Client: The target is barstar, the barnase inhibitor, from Bacteroidota: MNESFIINGSSISNISDFYNEINRLLMKNEDWQLGESLDALDDALYGGYGELIGIDSPHFIWLDSEKSRTVLGIDATRAYYLNKINQPEYFNVKLFQEKLKNLEEGTGETYFEILLDVFKSHENITLVLR

The starting minibinder is: RLSAYRRARRRLRRRARRALRRDPDSPEARALERVLRVLRQGIDPPKGYSPDMTEDQAVELIEELARR

The predicted pose of the binder on its target:
């Protein structure tokens, strides 16, 4: 009935590929792109941008999501936090050091899990993992 | 559910969108368009961020980032 937004997990090998896929789905008719940031994703999911305009209850289907869970797993998340820690002029290094510590201790979330939390924090959005 | 920082981003986004719809050439709309660019590109917890910050402090932080 209503078309869903299909996230092609097979095309995602890293964090940047995820954002490329999101921009392909949501921003294809815009002259600008979302940045590769959880904040940017969170803001976009409130709607009012690109392909989400006029859709009250968006449906996302994440194909090959187990591949995405692996490629956006602990190793990718560690690299992500280390990258932020190395840029103290731009980022809150202390916060990212705490997140890295939690990740290494097994109490932190991987980047994949953080992405799922962002989608789930938008109660009007349905995300199905396949 | 929402942190003060997430609430601040939502408030600024709504304010910016409203100002741009009303009068895109106004000084307010132009200033808020810079804020929208920050929100669109995103900055994962920036230098001045604190998990304890108030929503008003987070608004000020985002507006400062937009002035750069």

All structures and binding outcomes here come from computed models of the complex, not from measurement.

The first round makes Arg1Ile, Arg10His and Ile43Arg in the binder. What happens?

Consultant: Predicted affinity falls sharply, and the complex cannot be modelled reliably. Arg1 has no lasting contact, but Arg10 in the first helix lies against target Tyr46, and loop residue Ile43 against target Phe91. A charge may suit that aromatic neighbour poorly, though the effects cannot be separated. The starting design remains the reference.

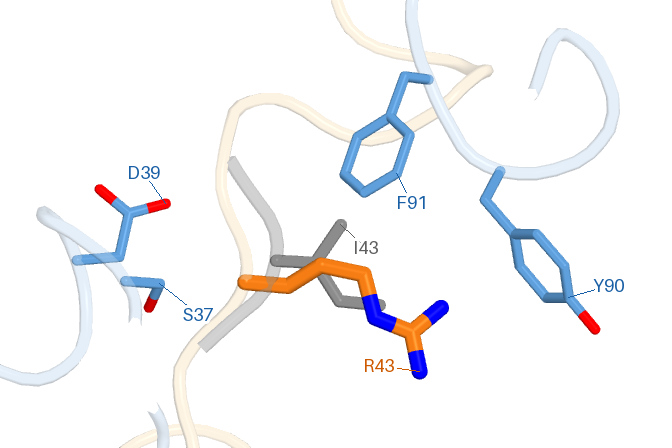
Ile43Arg beside target Asp39 and Phe91, with the old side chain gray, the new one orange and target residues blue. Dashes in these pictures mark polar contacts in a single prediction; the text goes by what most predictions agree on, which may be fewer bonds.

Client: What about Arg17Glu with Ile43Leu?

Consultant: This is a much better predicted binder, and it becomes the reference. Leu43 keeps the hydrophobic contact with target Phe91 and adds a hydrogen bond from its own backbone to target Asp39. Position 17 only grazes the target, at Gly48 before and Tyr49 after. Binder Arg10 also gains a salt bridge to target Asp42. Leucine's different branching may seat the loop better, but neither substitution is tested alone.

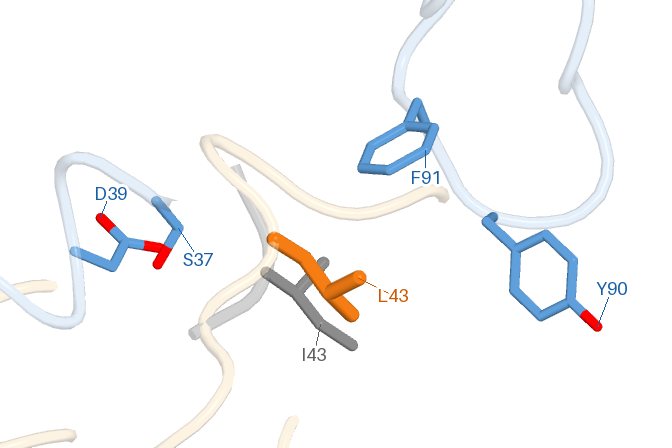
Ile43Leu near target Ser37, Asp39, Tyr90 and Phe91.

Client: And Tyr5Lys, Arg13Phe and Arg40Phe on that reference?

Consultant: The calculation strongly disfavors them and finds no dependable arrangement. In the reference, Tyr5 hydrogen-bonds to target Asp39, and Arg40 in the second helix rests on target Trp32. Arg13 hydrogen-bonds to the target's Tyr49 and the backbone of its Asp43 and Gly48, which a phenylalanine side chain cannot do.

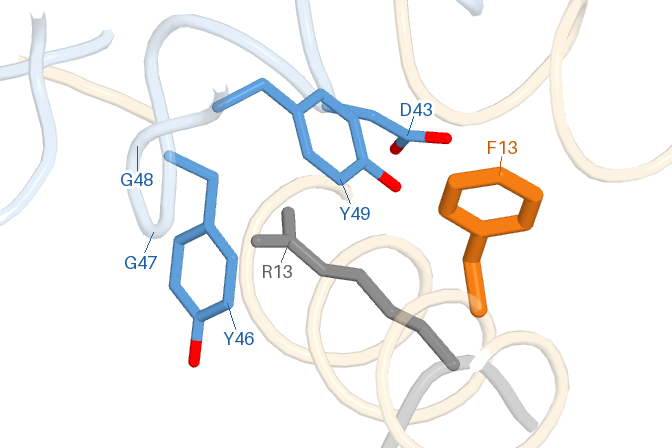
Arg13Phe, overlaid on the reference pose, near target Asp43, Gly48 and Tyr49.

Client: How do Leu39Ser, Arg40Asn and Gly42Leu fare?

Consultant: They give a far poorer predicted binder, with uncertain placement. Binder Leu39 and Gly42 only brush the target, although replacing glycine could strain the loop. Asparagine may be too short to cover target Trp32 as Arg40 does.

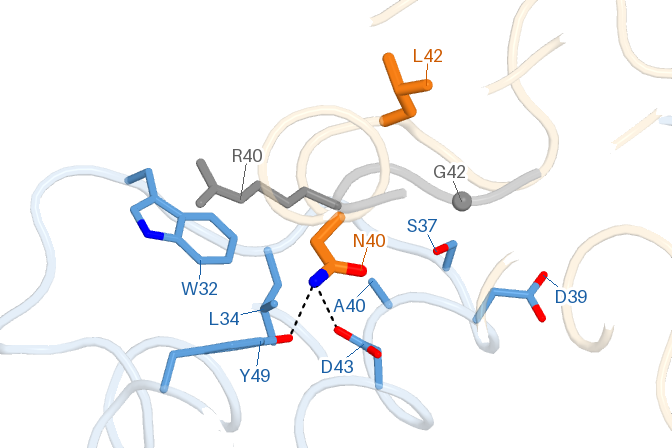
Arg40Asn and Gly42Leu with target Trp32, Ser37 and Asp39.

Client: Suppose the binder takes Leu39Gln, Lys47Gln and Tyr49Met?

Consultant: Predicted affinity drops steeply, leaving no trustworthy model. Binder Lys47 lies along target Glu89, Tyr90 and Phe91, while binder Tyr49 sits against target Leu95. Losing lysine's charge beside a glutamate, or tyrosine's flat ring, could loosen this loop.

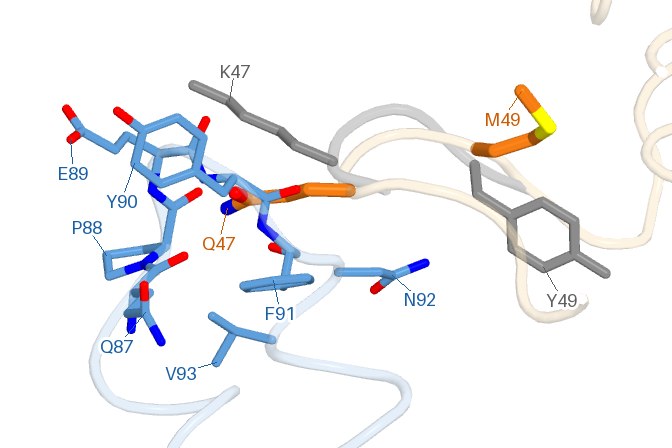
Lys47Gln and Tyr49Met, overlaid on the reference pose, near target Glu89, Tyr90 and Asn92.

Client: What if Leu39Gln comes with Gln41Leu and Lys47Leu?

Consultant: That set is heavily disfavored by the calculation, and its position is unresolved. Binder Gln41 bonds to target Ser37 through its backbone, so that contact doesn't explain the result. The shared Leu39Gln or the missing charge at 47 might matter.

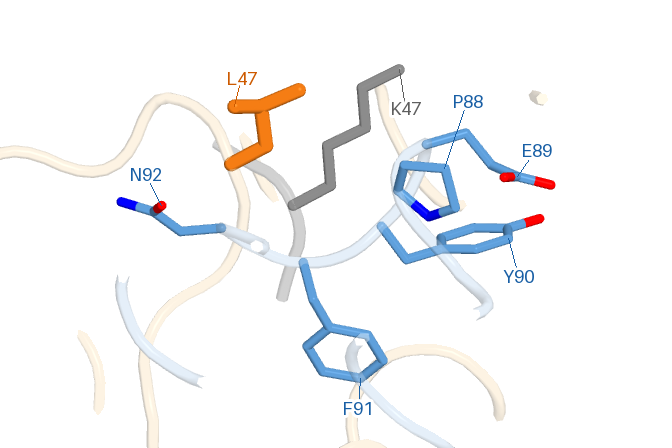
Lys47Leu beside target Glu89, Tyr90 and Phe91.

Client: The next round has Arg13His, Gln41Met and Asp44Ile.

Consultant: The result is a much poorer predicted binder that cannot be placed with confidence. Binder loop residue Asp44 accepts hydrogen bonds from the backbone of target Leu38 and Asp39, at the start of a helix where exposed NH groups suit a carboxylate. Isoleucine cannot do that, and histidine lacks Arg13's reach.

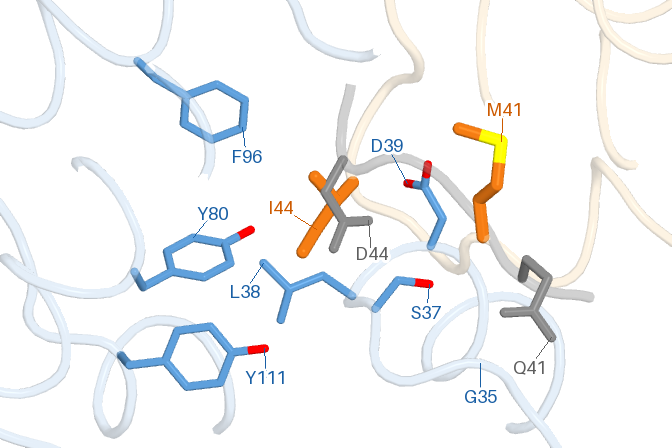
Asp44Ile and Gln41Met, overlaid on the reference pose, near target Ser37, Leu38 and Asp39.

Client: What do Arg9Tyr, Arg13Leu and Arg40Leu do?

Consultant: Predicted affinity falls a long way, and no convincing complex emerges. Arg9, in the first helix, forms salt bridges with target Asp39 and Asp43. Removing these arginines probably leaves the acidic surface short of positive partners.

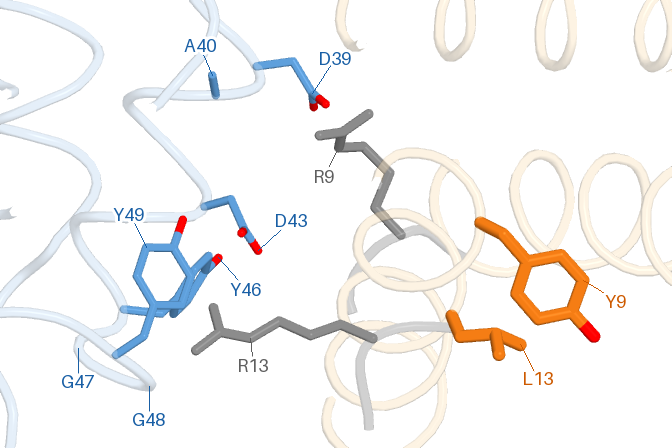
Arg13Leu and Arg9Tyr facing target Asp39, Asp43 and Tyr49.

Client: How about Arg40Asn, Leu43Val and Tyr49Arg?

Consultant: The calculation disfavors this by a wide margin, without settling on a pose. Shorter side chains at 40 and 43 may cover less of target Trp32 and Phe91, and binder position 49 now puts a charge by the nonpolar target Leu95.

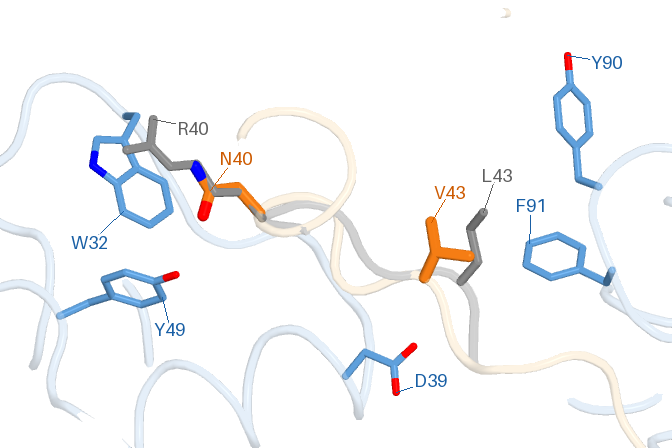
Arg40Asn and Leu43Val, overlaid on the reference pose, near target Trp32 and Phe91.

Client: And Ser50Asp with Gln57Glu?

Consultant: Predicted affinity is essentially unchanged, so the reference stands. Neither binder position, 50 in the loop or 57 in the third helix, holds a contact with the target before or after. That probably explains why the added charges are tolerated.

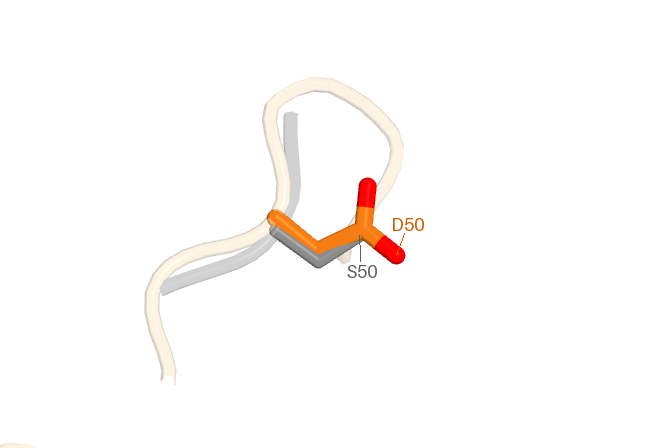
Ser50Asp, with no target residue close enough to draw.

Client: What follows from Arg10Ser, Leu39Ile and Asp44Asn?

Consultant: A far poorer predicted binder, with no reliable pose. Serine cannot reproduce Arg10's salt bridge to target Asp42 or its cover of target Tyr46. Asparagine at 44 removes a like charge near target Asp39, but may accept the backbone hydrogen bonds less well.

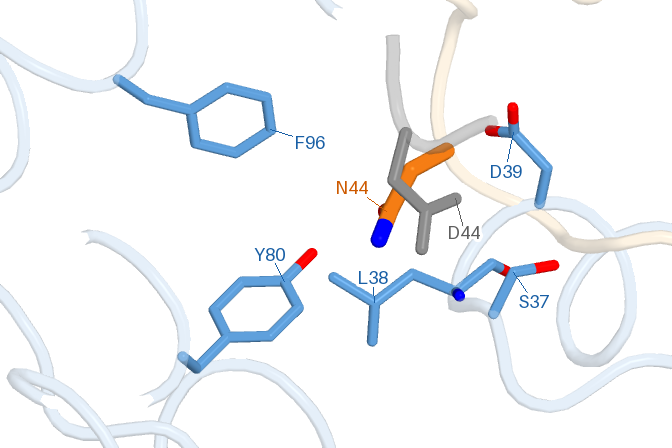
Asp44Asn, overlaid on the reference pose, beside target Ser37, Leu38 and Asp39.

Client: Now take Arg6His, Leu43Ala and Tyr49Glu.

Consultant: Predicted affinity plunges, and the binder's placement is doubtful. Mostly neutral histidine is unlikely to keep Arg6's salt bridge with target Asp42. Alanine offers target Phe91 little surface, and glutamate is an awkward partner for target Leu95.

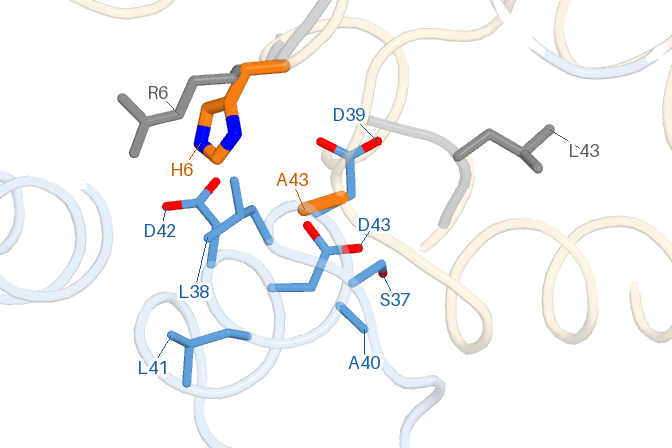
Leu43Ala and Arg6His, overlaid on the reference pose, near target Asp39 and Asp42.

Client: What about Arg13Leu with Arg40Glu?

Consultant: The pair is strongly disfavored by the calculation, with no credible complex. Leucine forfeits Arg13's side-chain hydrogen bonds, and glutamate brings negative charge toward an acidic face. Every variant changing either arginine has scored far lower in prediction, though always with other substitutions present.

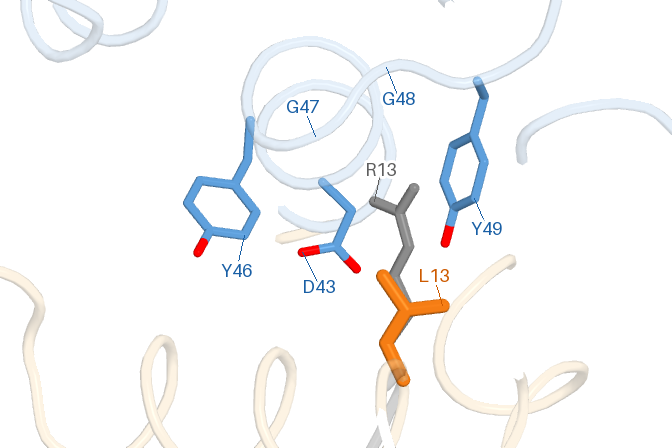
Arg13Leu, overlaid on the reference pose, near target Asp43, Gly48 and Tyr49.

Client: And Arg6Gln, Arg10Leu and Lys47Phe?

Consultant: They make a much poorer predicted binder whose pose is uncertain. Both binder arginines that pair with target Asp42 are gone, as is the lysine beside target Glu89. Nonpolar bulk seems not to compensate.

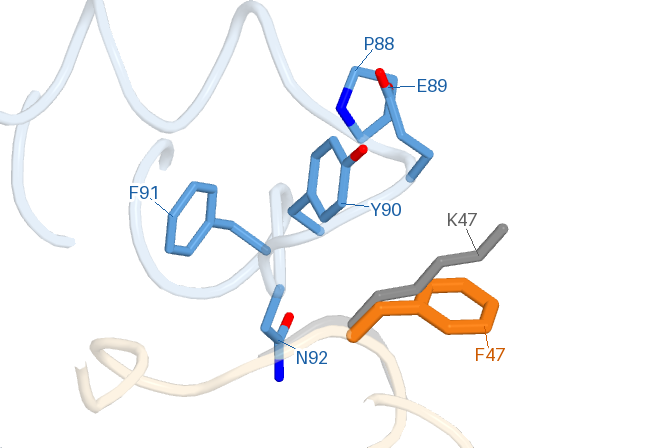
Lys47Phe next to target Glu89, Tyr90 and Phe91.

Client: How does Asp44Tyr with Pro46Asn come out?

Consultant: Predicted affinity is far lower, and the model is unreliable. Tyrosine probably cannot fit where binder Asp44 meets the target backbone. Binder Pro46 only skims target Tyr90, Phe91 and Asn92, but may stiffen the loop.

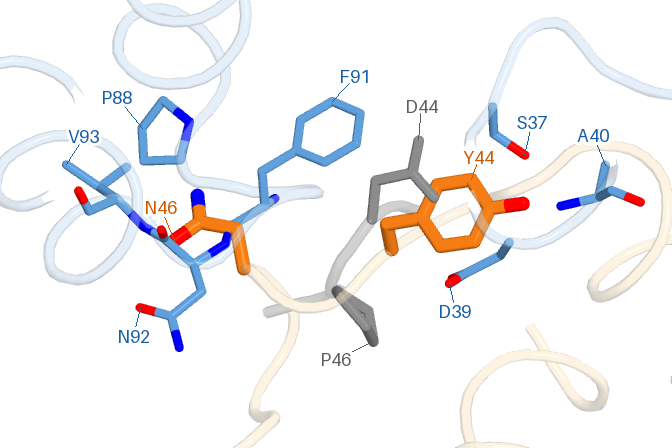
Asp44Tyr and Pro46Asn, overlaid on the reference pose, near target Ser37, Asp39 and Phe91.

Client: What about Leu39Ile, Pro45Lys and Gln57Glu?

Consultant: Predicted affinity rises, and this becomes the reference. Binder Ile39 sits against target Asp43, which leucine only grazed. Lys45 keeps proline's contacts with target Leu95 and Phe96, presumably through its long hydrocarbon stem, and makes a backbone hydrogen bond with target Asn92. Glu57 stays clear of the target.

Elsewhere in the binder, Arg13 takes over the salt bridge to target Asp43 from Arg9, Pro51 meets target Leu95, and Tyr5 loses its hydrogen bond. Gln57Glu was earlier part of a neutral pair, so positions 39 and 45 are likelier contributors, but neither is isolated.

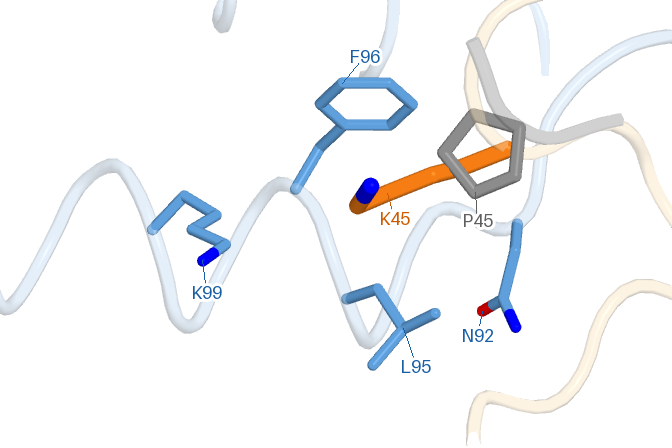
Pro45Lys among target Asn92, Leu95, Phe96 and Lys99.

Client: Which design is best overall?

Consultant: This one, carrying Arg17Glu, Leu39Ile, Ile43Leu, Pro45Lys and Gln57Glu, is a far better predicted binder than the start and has a confidently modelled interface: RLSAYRRARRRLRRRAERALRRDPDSPEARALERVLRVIRQGLDKPKGYSPDMTEDEAVELIEELARR

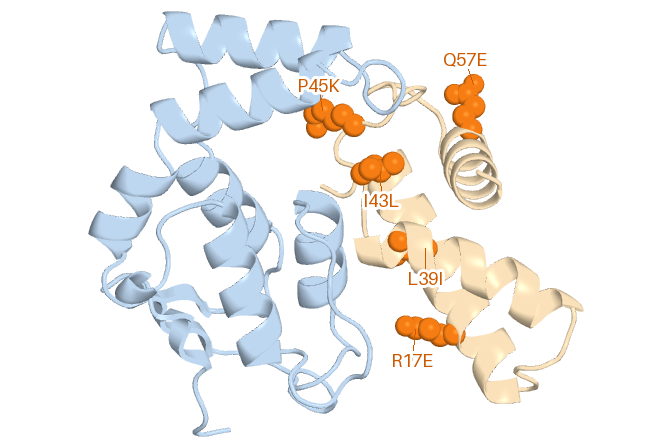
The final complex, with the target pale blue, the binder pale orange and side chains differing from the start as orange spheres.

Client: So what does this target want from a binder?

Consultant: The predictions favor long, positive side chains on the first helix: Arg6, Arg9, Arg10 and Arg13, facing the target's Asp39, Asp42 and Asp43 and its Tyr46 and Tyr49. On the second helix, they favor Arg40 over target Trp32, with isoleucine at binder position 39.

In the binder's loop, they favor Leu43 against target Phe91 and a small hydrogen-bond acceptor, Asp44, at the backbone of target Leu38 and Asp39. Lys45 and Tyr49 supply carbon surface for target Leu95, and Lys47 lies along target Glu89 to Phe91. Binder positions 50 and 57 appear to tolerate acidic residues.

The calculations argue against stripping those arginines, replacing Asp44, Lys47 or Tyr49, or putting a small or charged residue at 43. Since every round combined substitutions, each preference remains an inference.